Fitting a helical minibinder to a Kwoniella isochorismatase-like protein

How can a small protein grip a surface where greasy side chains lie among charges and exposed backbone? Covering the greasy parts frees water, but any polar group covered along with them needs a new partner. That is the problem at this site on an isochorismatase-like domain-containing protein from the fungus Kwoniella, faced here by a 63-residue minibinder. None of these binders has been made or assayed, and all structures and binding effects are predictions.

Target sequence: MATLPRKPLLMICDVQERFRSAIYGFDQMKNTICKMVEVARIDTADPNVDHRAESQRQVSICIARLRINHADVKVELALGATIPEIANLLDSSRHLGTYPKTRFSMVNEDTKSVLDQGASDTFIVTGIESHVCVLQTTLDLLRLPSEPDVYVLSDAISSCNKPEIAIALRRMELAGAKVTTSESMIFELLGDANDVNFKAAAGLIKQEKTKTADALRTLCVEHV

Starting binder: SEIEKEIKDLEENLAILQKLLKKVEEKLKNADGDDKEKIQKEITQIRFVIWMLQKIISKLKQQ

Predicted starting complex, target first:
């Protein structure tokens, strides 16, 4: 029935420099995304694991950024580059590409081969804005013929206006997305405390404890 | 303040992009075939980034 995620793909949507000061809880969202990028690095660290099992749960990363494709427009004139906190953490073996786009959705002609041909059964959606590019990416992923599991990390998405976030999350959940948190996702990727990566993952979770609590408090609506 | 500096920088970029948009829209009037489709894509991209910059500026001014 339920199986462990196969070839999970972390989708990082439009986390660019010009958004830094305008996005609600940007630093908290960024910290969670960086934690998830570090998770991808754990999956490549142990050469002694059964390669078939390891390759099925290794996290790959796909990044999008908004751009103008015009000779007179440099990236600094538009919305800026993907923030260095993410870009500098990338392991080239796990990074499938950074795809400039004009569509709101990350599901487009430039990403088609990565999304269709990669045999991923699991997508993990993060980034901005929750109610625009994240929402449309999530809806398009849910409509892929492969019928993948689509997770949305509520502590790793945001918008300029805080009230947009909860409405977008509800819409994505009603469409069939699995709204969850980064820590819950990490444990789902592990599946078992006996997993060879458990010690490294638990260490990362402990290391990030304060940042994770801050991100949950900030980005995940307080339900009393 | 750092926020006021960022707003001014963004408004300068916005003005440059708005001028570019008018130039590219003028090119569209004389375009045909594949050139017309390419120019239309450029217009769409510029308009979208202008819209995003306006939204960011508006948010920063609320602070």

At the start, the binder's first helix runs past the target's R18 and L77, while its second crosses the loop around target I68 and reaches F19, A22 and C160. Each mutant is built on, and compared with, the template, meaning the best design so far. Substitutions always refer to the binder.

1. What happens with E6Y, which replaces an acid in the first helix with an aromatic ring? By the model, the mutant is less likely to bind. E6 forms a salt bridge with target R18, which neutral tyrosine cannot reproduce. That loss is a plausible cause, but the mutant has no reliable placement on the target, so its contacts cannot be read. The template stays as it is.

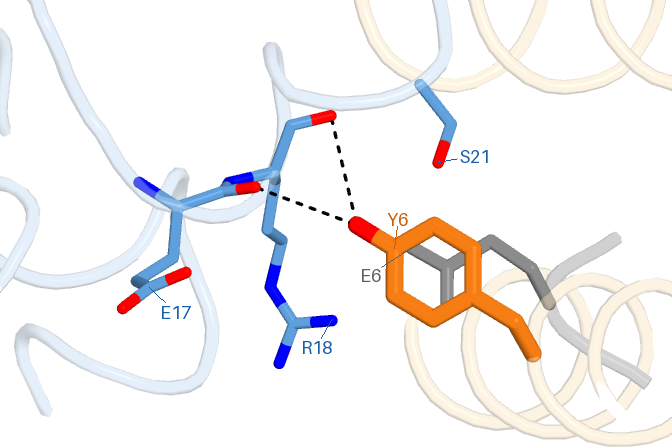
E6Y near target E17, R18 and S21, with the old side chain gray, the new one orange and target residues blue. Throughout, dashed lines are the polar contacts of just the one model drawn; only those that persist from model to model count as bonds in the text.

2. How does the binder fare with two smaller side chains, D9S/T44A? The model makes it more likely to bind, and this becomes the template. In the first helix, the salt bridge from D9 to target R18 gives way to a hydrogen bond from serine. Position 44, in the second helix, has no consistent contact before or after, while binder K59 gains a hydrogen bond to target N161. A second acid beside R18 seems dispensable, but neither substitution can be credited alone.

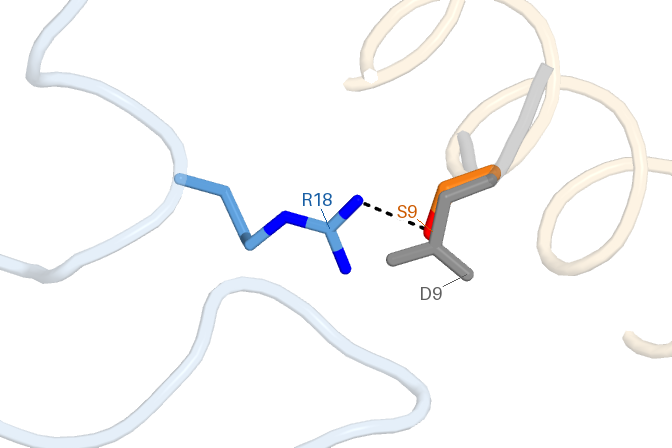
The D9S substitution beside target R18.

3. What does F48I, a branched side chain in place of a ring, do to the second helix? Binding becomes more likely, by the model, and the substitution is kept. F48 rests against target L66 and F104, whereas isoleucine meets L66 and T102. Binder V49 and M52 now also reach L66, and binder K55 lies against target E129. The smaller side chain may let the helix settle closer, bringing its neighbors into play.

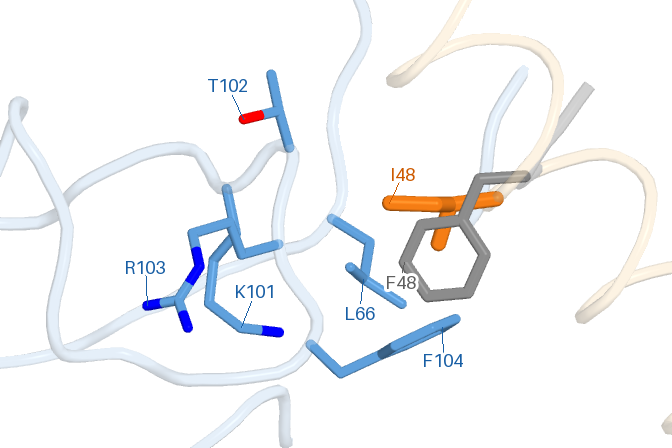
F48I among target L66, K101, T102, R103 and F104.

4. Does N13D, turning an amide in the first helix into an acid, change the prediction? It does: the mutant is less likely to bind and is set aside. N13 hydrogen-bonds to the backbone of target E76 and L77. Aspartate still touches L77 and forms a salt bridge with target R18, but those backbone bonds vanish, along with contacts from binder Q45 to target I68 and binder V49 to target A78. Aspartate has no side-chain hydrogen to donate to a backbone carbonyl, and the new charge pair apparently cannot compensate.

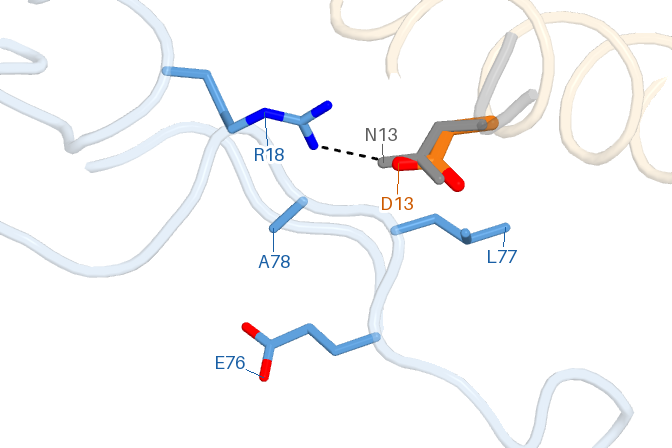
N13D with target R18, E76, L77 and A78.

5. What comes of L17F, a larger hydrophobic residue in the first helix? The model rates this mutant less likely to bind, so leucine stays. L17 lies against target I68 and L77. The ring keeps I68 and adds V73 and A78, but leaves L77. Binder I16 also shifts from L77 to V73, and binder A44 and Q45 lose target T102 and I68, respectively. Despite fresh contacts elsewhere, the extra bulk seems to disturb the fit of both helices.

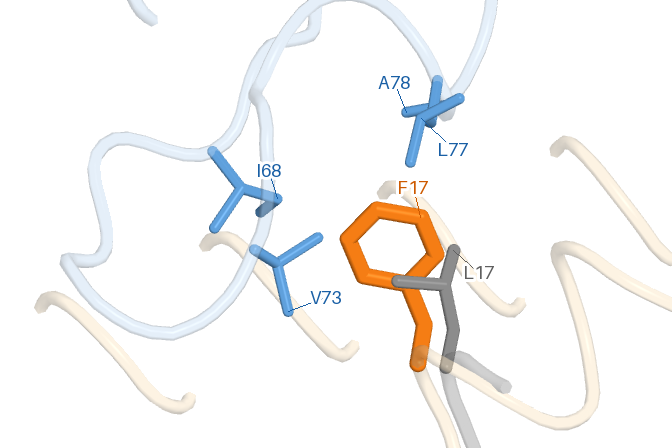
L17F among target I68, V73, L77 and A78.

6. And S58N, which exchanges one small polar residue for another in the second helix? The mutant is about as likely to bind as the template, by the model. Neither serine nor asparagine makes lasting contact with the target, so little is at stake at the interface. S58 remains.

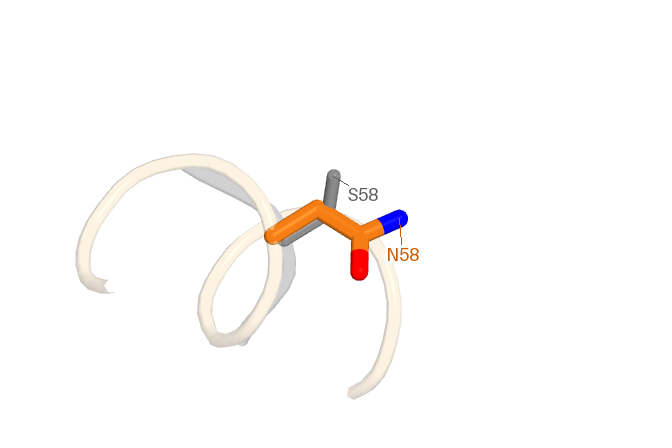
S58N, with no target residue near enough to draw.

7. How does E6Y behave on the present template, which carries D9S/T44A/F48I? Again the model finds the mutant less likely to bind, and it is dropped. This time its contacts can be read: tyrosine leans on target R18 in place of the salt bridge. Binder S9 and L10 both lose R18, and binder K55 loses target C160. The glutamate may hold the arginine where the rest of the first helix can reach it.

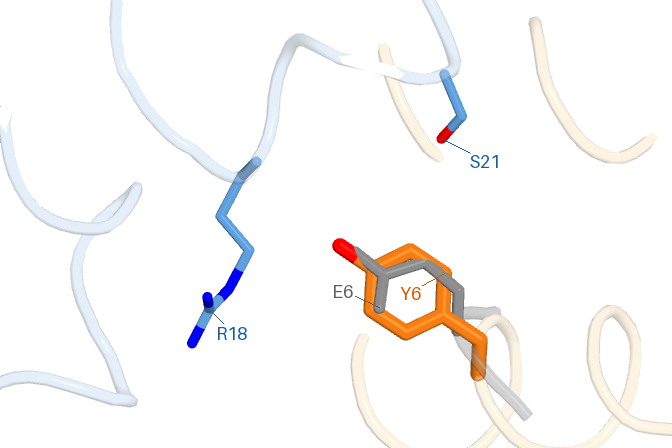
E6Y on the updated template, beside target R18 and S21.

8. What about proline at the same position, E6P? This mutant is less likely to bind, by the model, and E6 is retained. The salt bridge to target R18 disappears, and proline finds no stable partner. Binder L20 and I48 pick up target V73 and R103, but binder Q45 loses I68 and its hydrogen bond to the backbone of N69. Proline can strain a helix, though the missing charge is the simpler explanation, since tyrosine shares it.

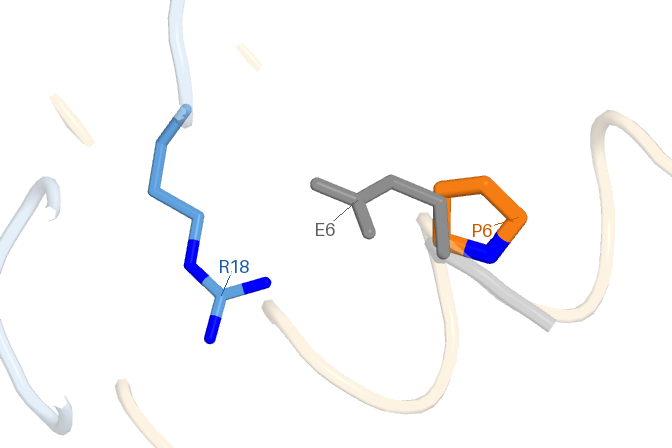
E6P beside target R18.

9. What is the effect of I46F, which puts a ring on the second helix? By the model, the mutant is more likely to bind, and it takes over as the template. Isoleucine touches target I68, while phenylalanine spans I68, H70 and V73. Binder L17 also gains V73, and binder L20 reaches target D72. This stretch of loop appears to have room for a broad, flat side chain arriving from position 46, even though a ring at position 17 fits less well.

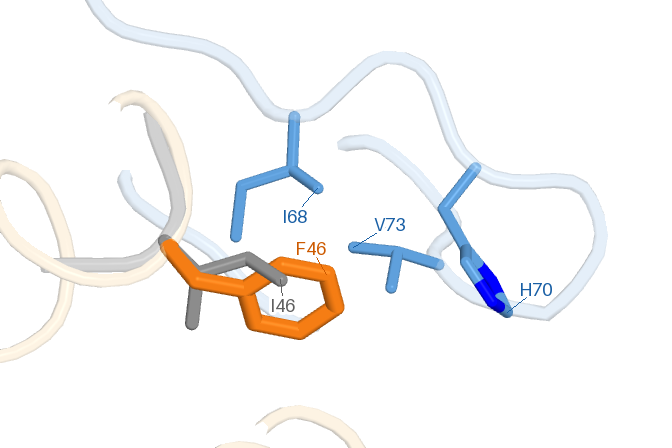
I46F against target I68, H70 and V73.

10. Does K59Q, removing a positive charge near the end of the second helix, make a difference? The modelled likelihood of binding is much the same, and the template keeps K59. Lysine lies along target A22 and C160 and hydrogen-bonds to the C160 backbone and to N161. Glutamine preserves the packing without those bonds. They may be worth little because water offers similar bonds at the rim of an interface.

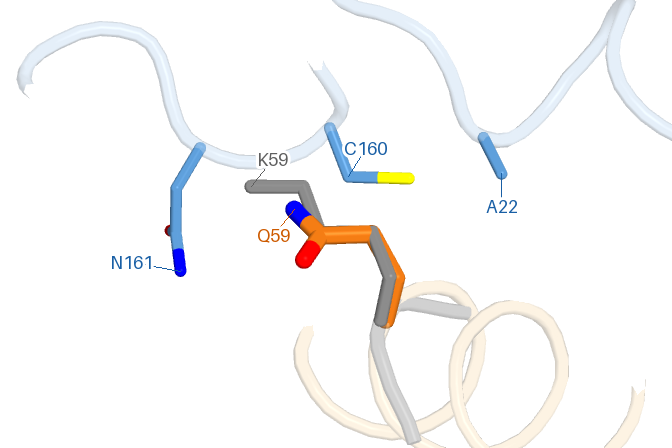
K59Q near target A22, C160 and N161.

11. What follows from I56R, which brings a long, charged side chain into the second helix? The mutant is far less likely to bind, by the model, and is discarded. I56 nestles against target R18, F19 and A22. With arginine, no dependable binding arrangement emerges, so the explanation rests on the old contacts. A bulky positive group would probably crowd this largely nonpolar patch, lose its water and be repelled by R18.

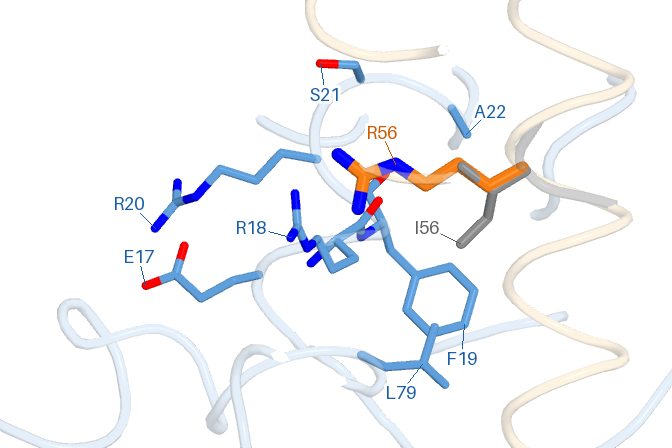
I56R laid onto the template's pose, among target E17, R18, F19, R20, S21, A22 and L79.

12. How does histidine serve in the first helix, as N13H? The model sees binding as about equally likely, so N13 stays. Histidine keeps the hydrogen bond to the backbone of target E76 and still touches L77, trading the L77 backbone bond for one to target R18. Like asparagine, and unlike aspartate, it can donate a hydrogen bond, which may be what this position needs.

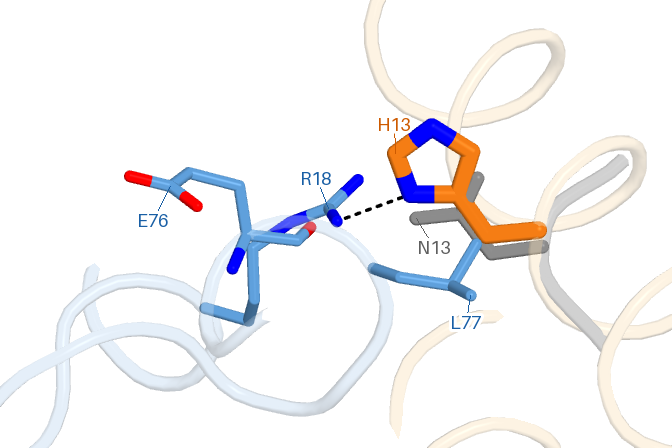
N13H with target R18, E76 and L77.

13. What if F46R offers the target's loop a charge instead of a ring? Binding is less likely, by the model, and F46 holds its place. Arginine keeps target I68 and forms a salt bridge with D72, but gives up H70 and V73. Although binder E42 picks up H70, binder L17, L20 and A44 lose target I68, D72 and T102, respectively. An exposed charge pair seems a poor exchange for broad nonpolar cover.

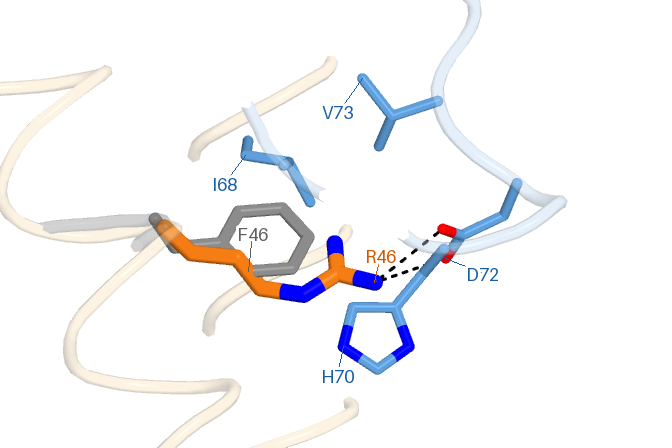
F46R near target I68, H70, D72 and V73.

14. Where does E6W, with the largest aromatic side chain, leave the first helix? It leaves the mutant less likely to bind, by the model, and the template unchanged. Tryptophan rests on target R18 without the salt bridge. As with tyrosine, binder S9 and L10 lose R18, and here binder L17 also loses target I68. Rings can pair well with arginine, but every replacement tried here points to a preference for the acid.

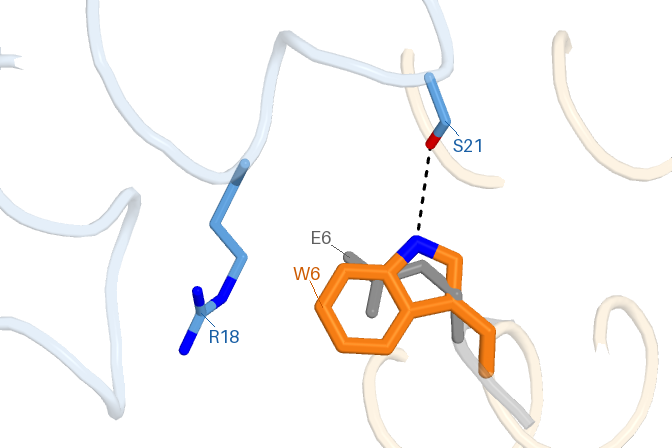
E6W beside target R18 and S21.

15. What does Q45E do, adding a negative charge to the second helix with little change in shape? The model judges the mutant more likely to bind, and it becomes the template. Q45 touches target R67 and I68 and hydrogen-bonds to the backbone of N69. Glutamate keeps the I68 contact and the backbone bond but leaves R67. It might accept that hydrogen bond more strongly, but it forms no salt bridge, and the contacts alone do not explain the gain.

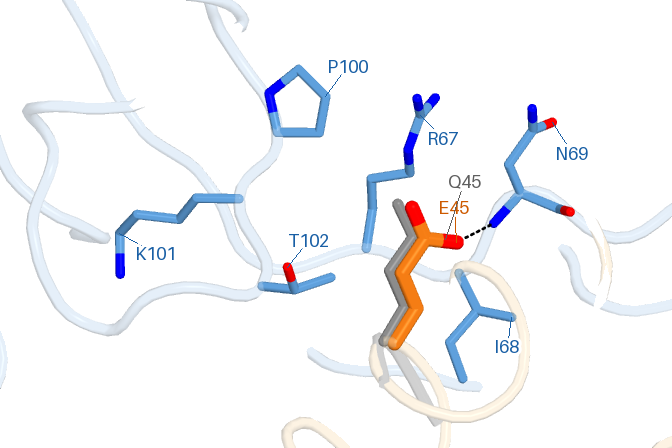
Q45E among target R67, I68, N69, P100, K101 and T102.

The best design overall carries D9S/T44A/Q45E/I46F/F48I. By the model it is far more likely to bind than the starting binder, and its interface is predicted with confidence.

Final binder: SEIEKEIKSLEENLAILQKLLKKVEEKLKNADGDDKEKIQKEIAEFRIVIWMLQKIISKLKQQ

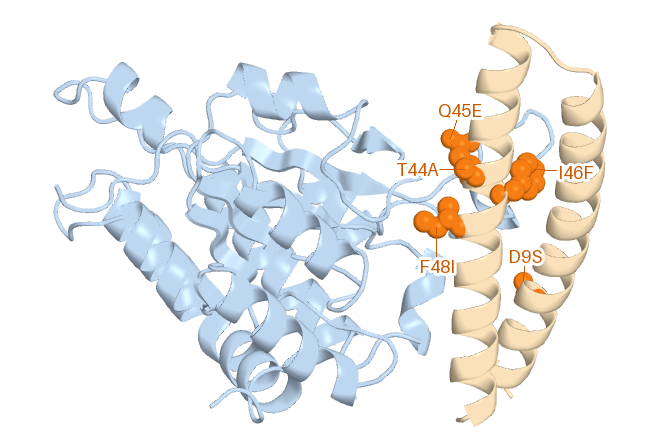
The final complex, with the target pale blue, the binder pale orange and the side chains that differ from the start as orange spheres.

What, then, does this target want from a binder? The predictions favor a hydrophobic core with side chains sized to each spot. That means phenylalanine at binder position 46 over target I68, H70 and V73, leucine at 17 against I68 and L77, isoleucine at 48 beside L66, and isoleucine at 56 against F19 and A22. Binder V49 and M52 fill the space between, and K55 pairs with target E129, though none of these is varied.

Around that core, the predictions favor an acid at binder position 6 for target R18, a hydrogen-bond donor at 13 for the backbone at E76, and glutamate at 45 by the backbone of N69. Serine at 9 and alanine at 44 are favored as a pair, while 58 and 59 tolerate the polar swaps tried. The model disfavors rings or proline at 6, extra bulk at 17, and new salt bridges at 13 or 46 that cost backbone bonds or nonpolar cover. Above all, it disfavors arginine in the hydrophobic seat at 56.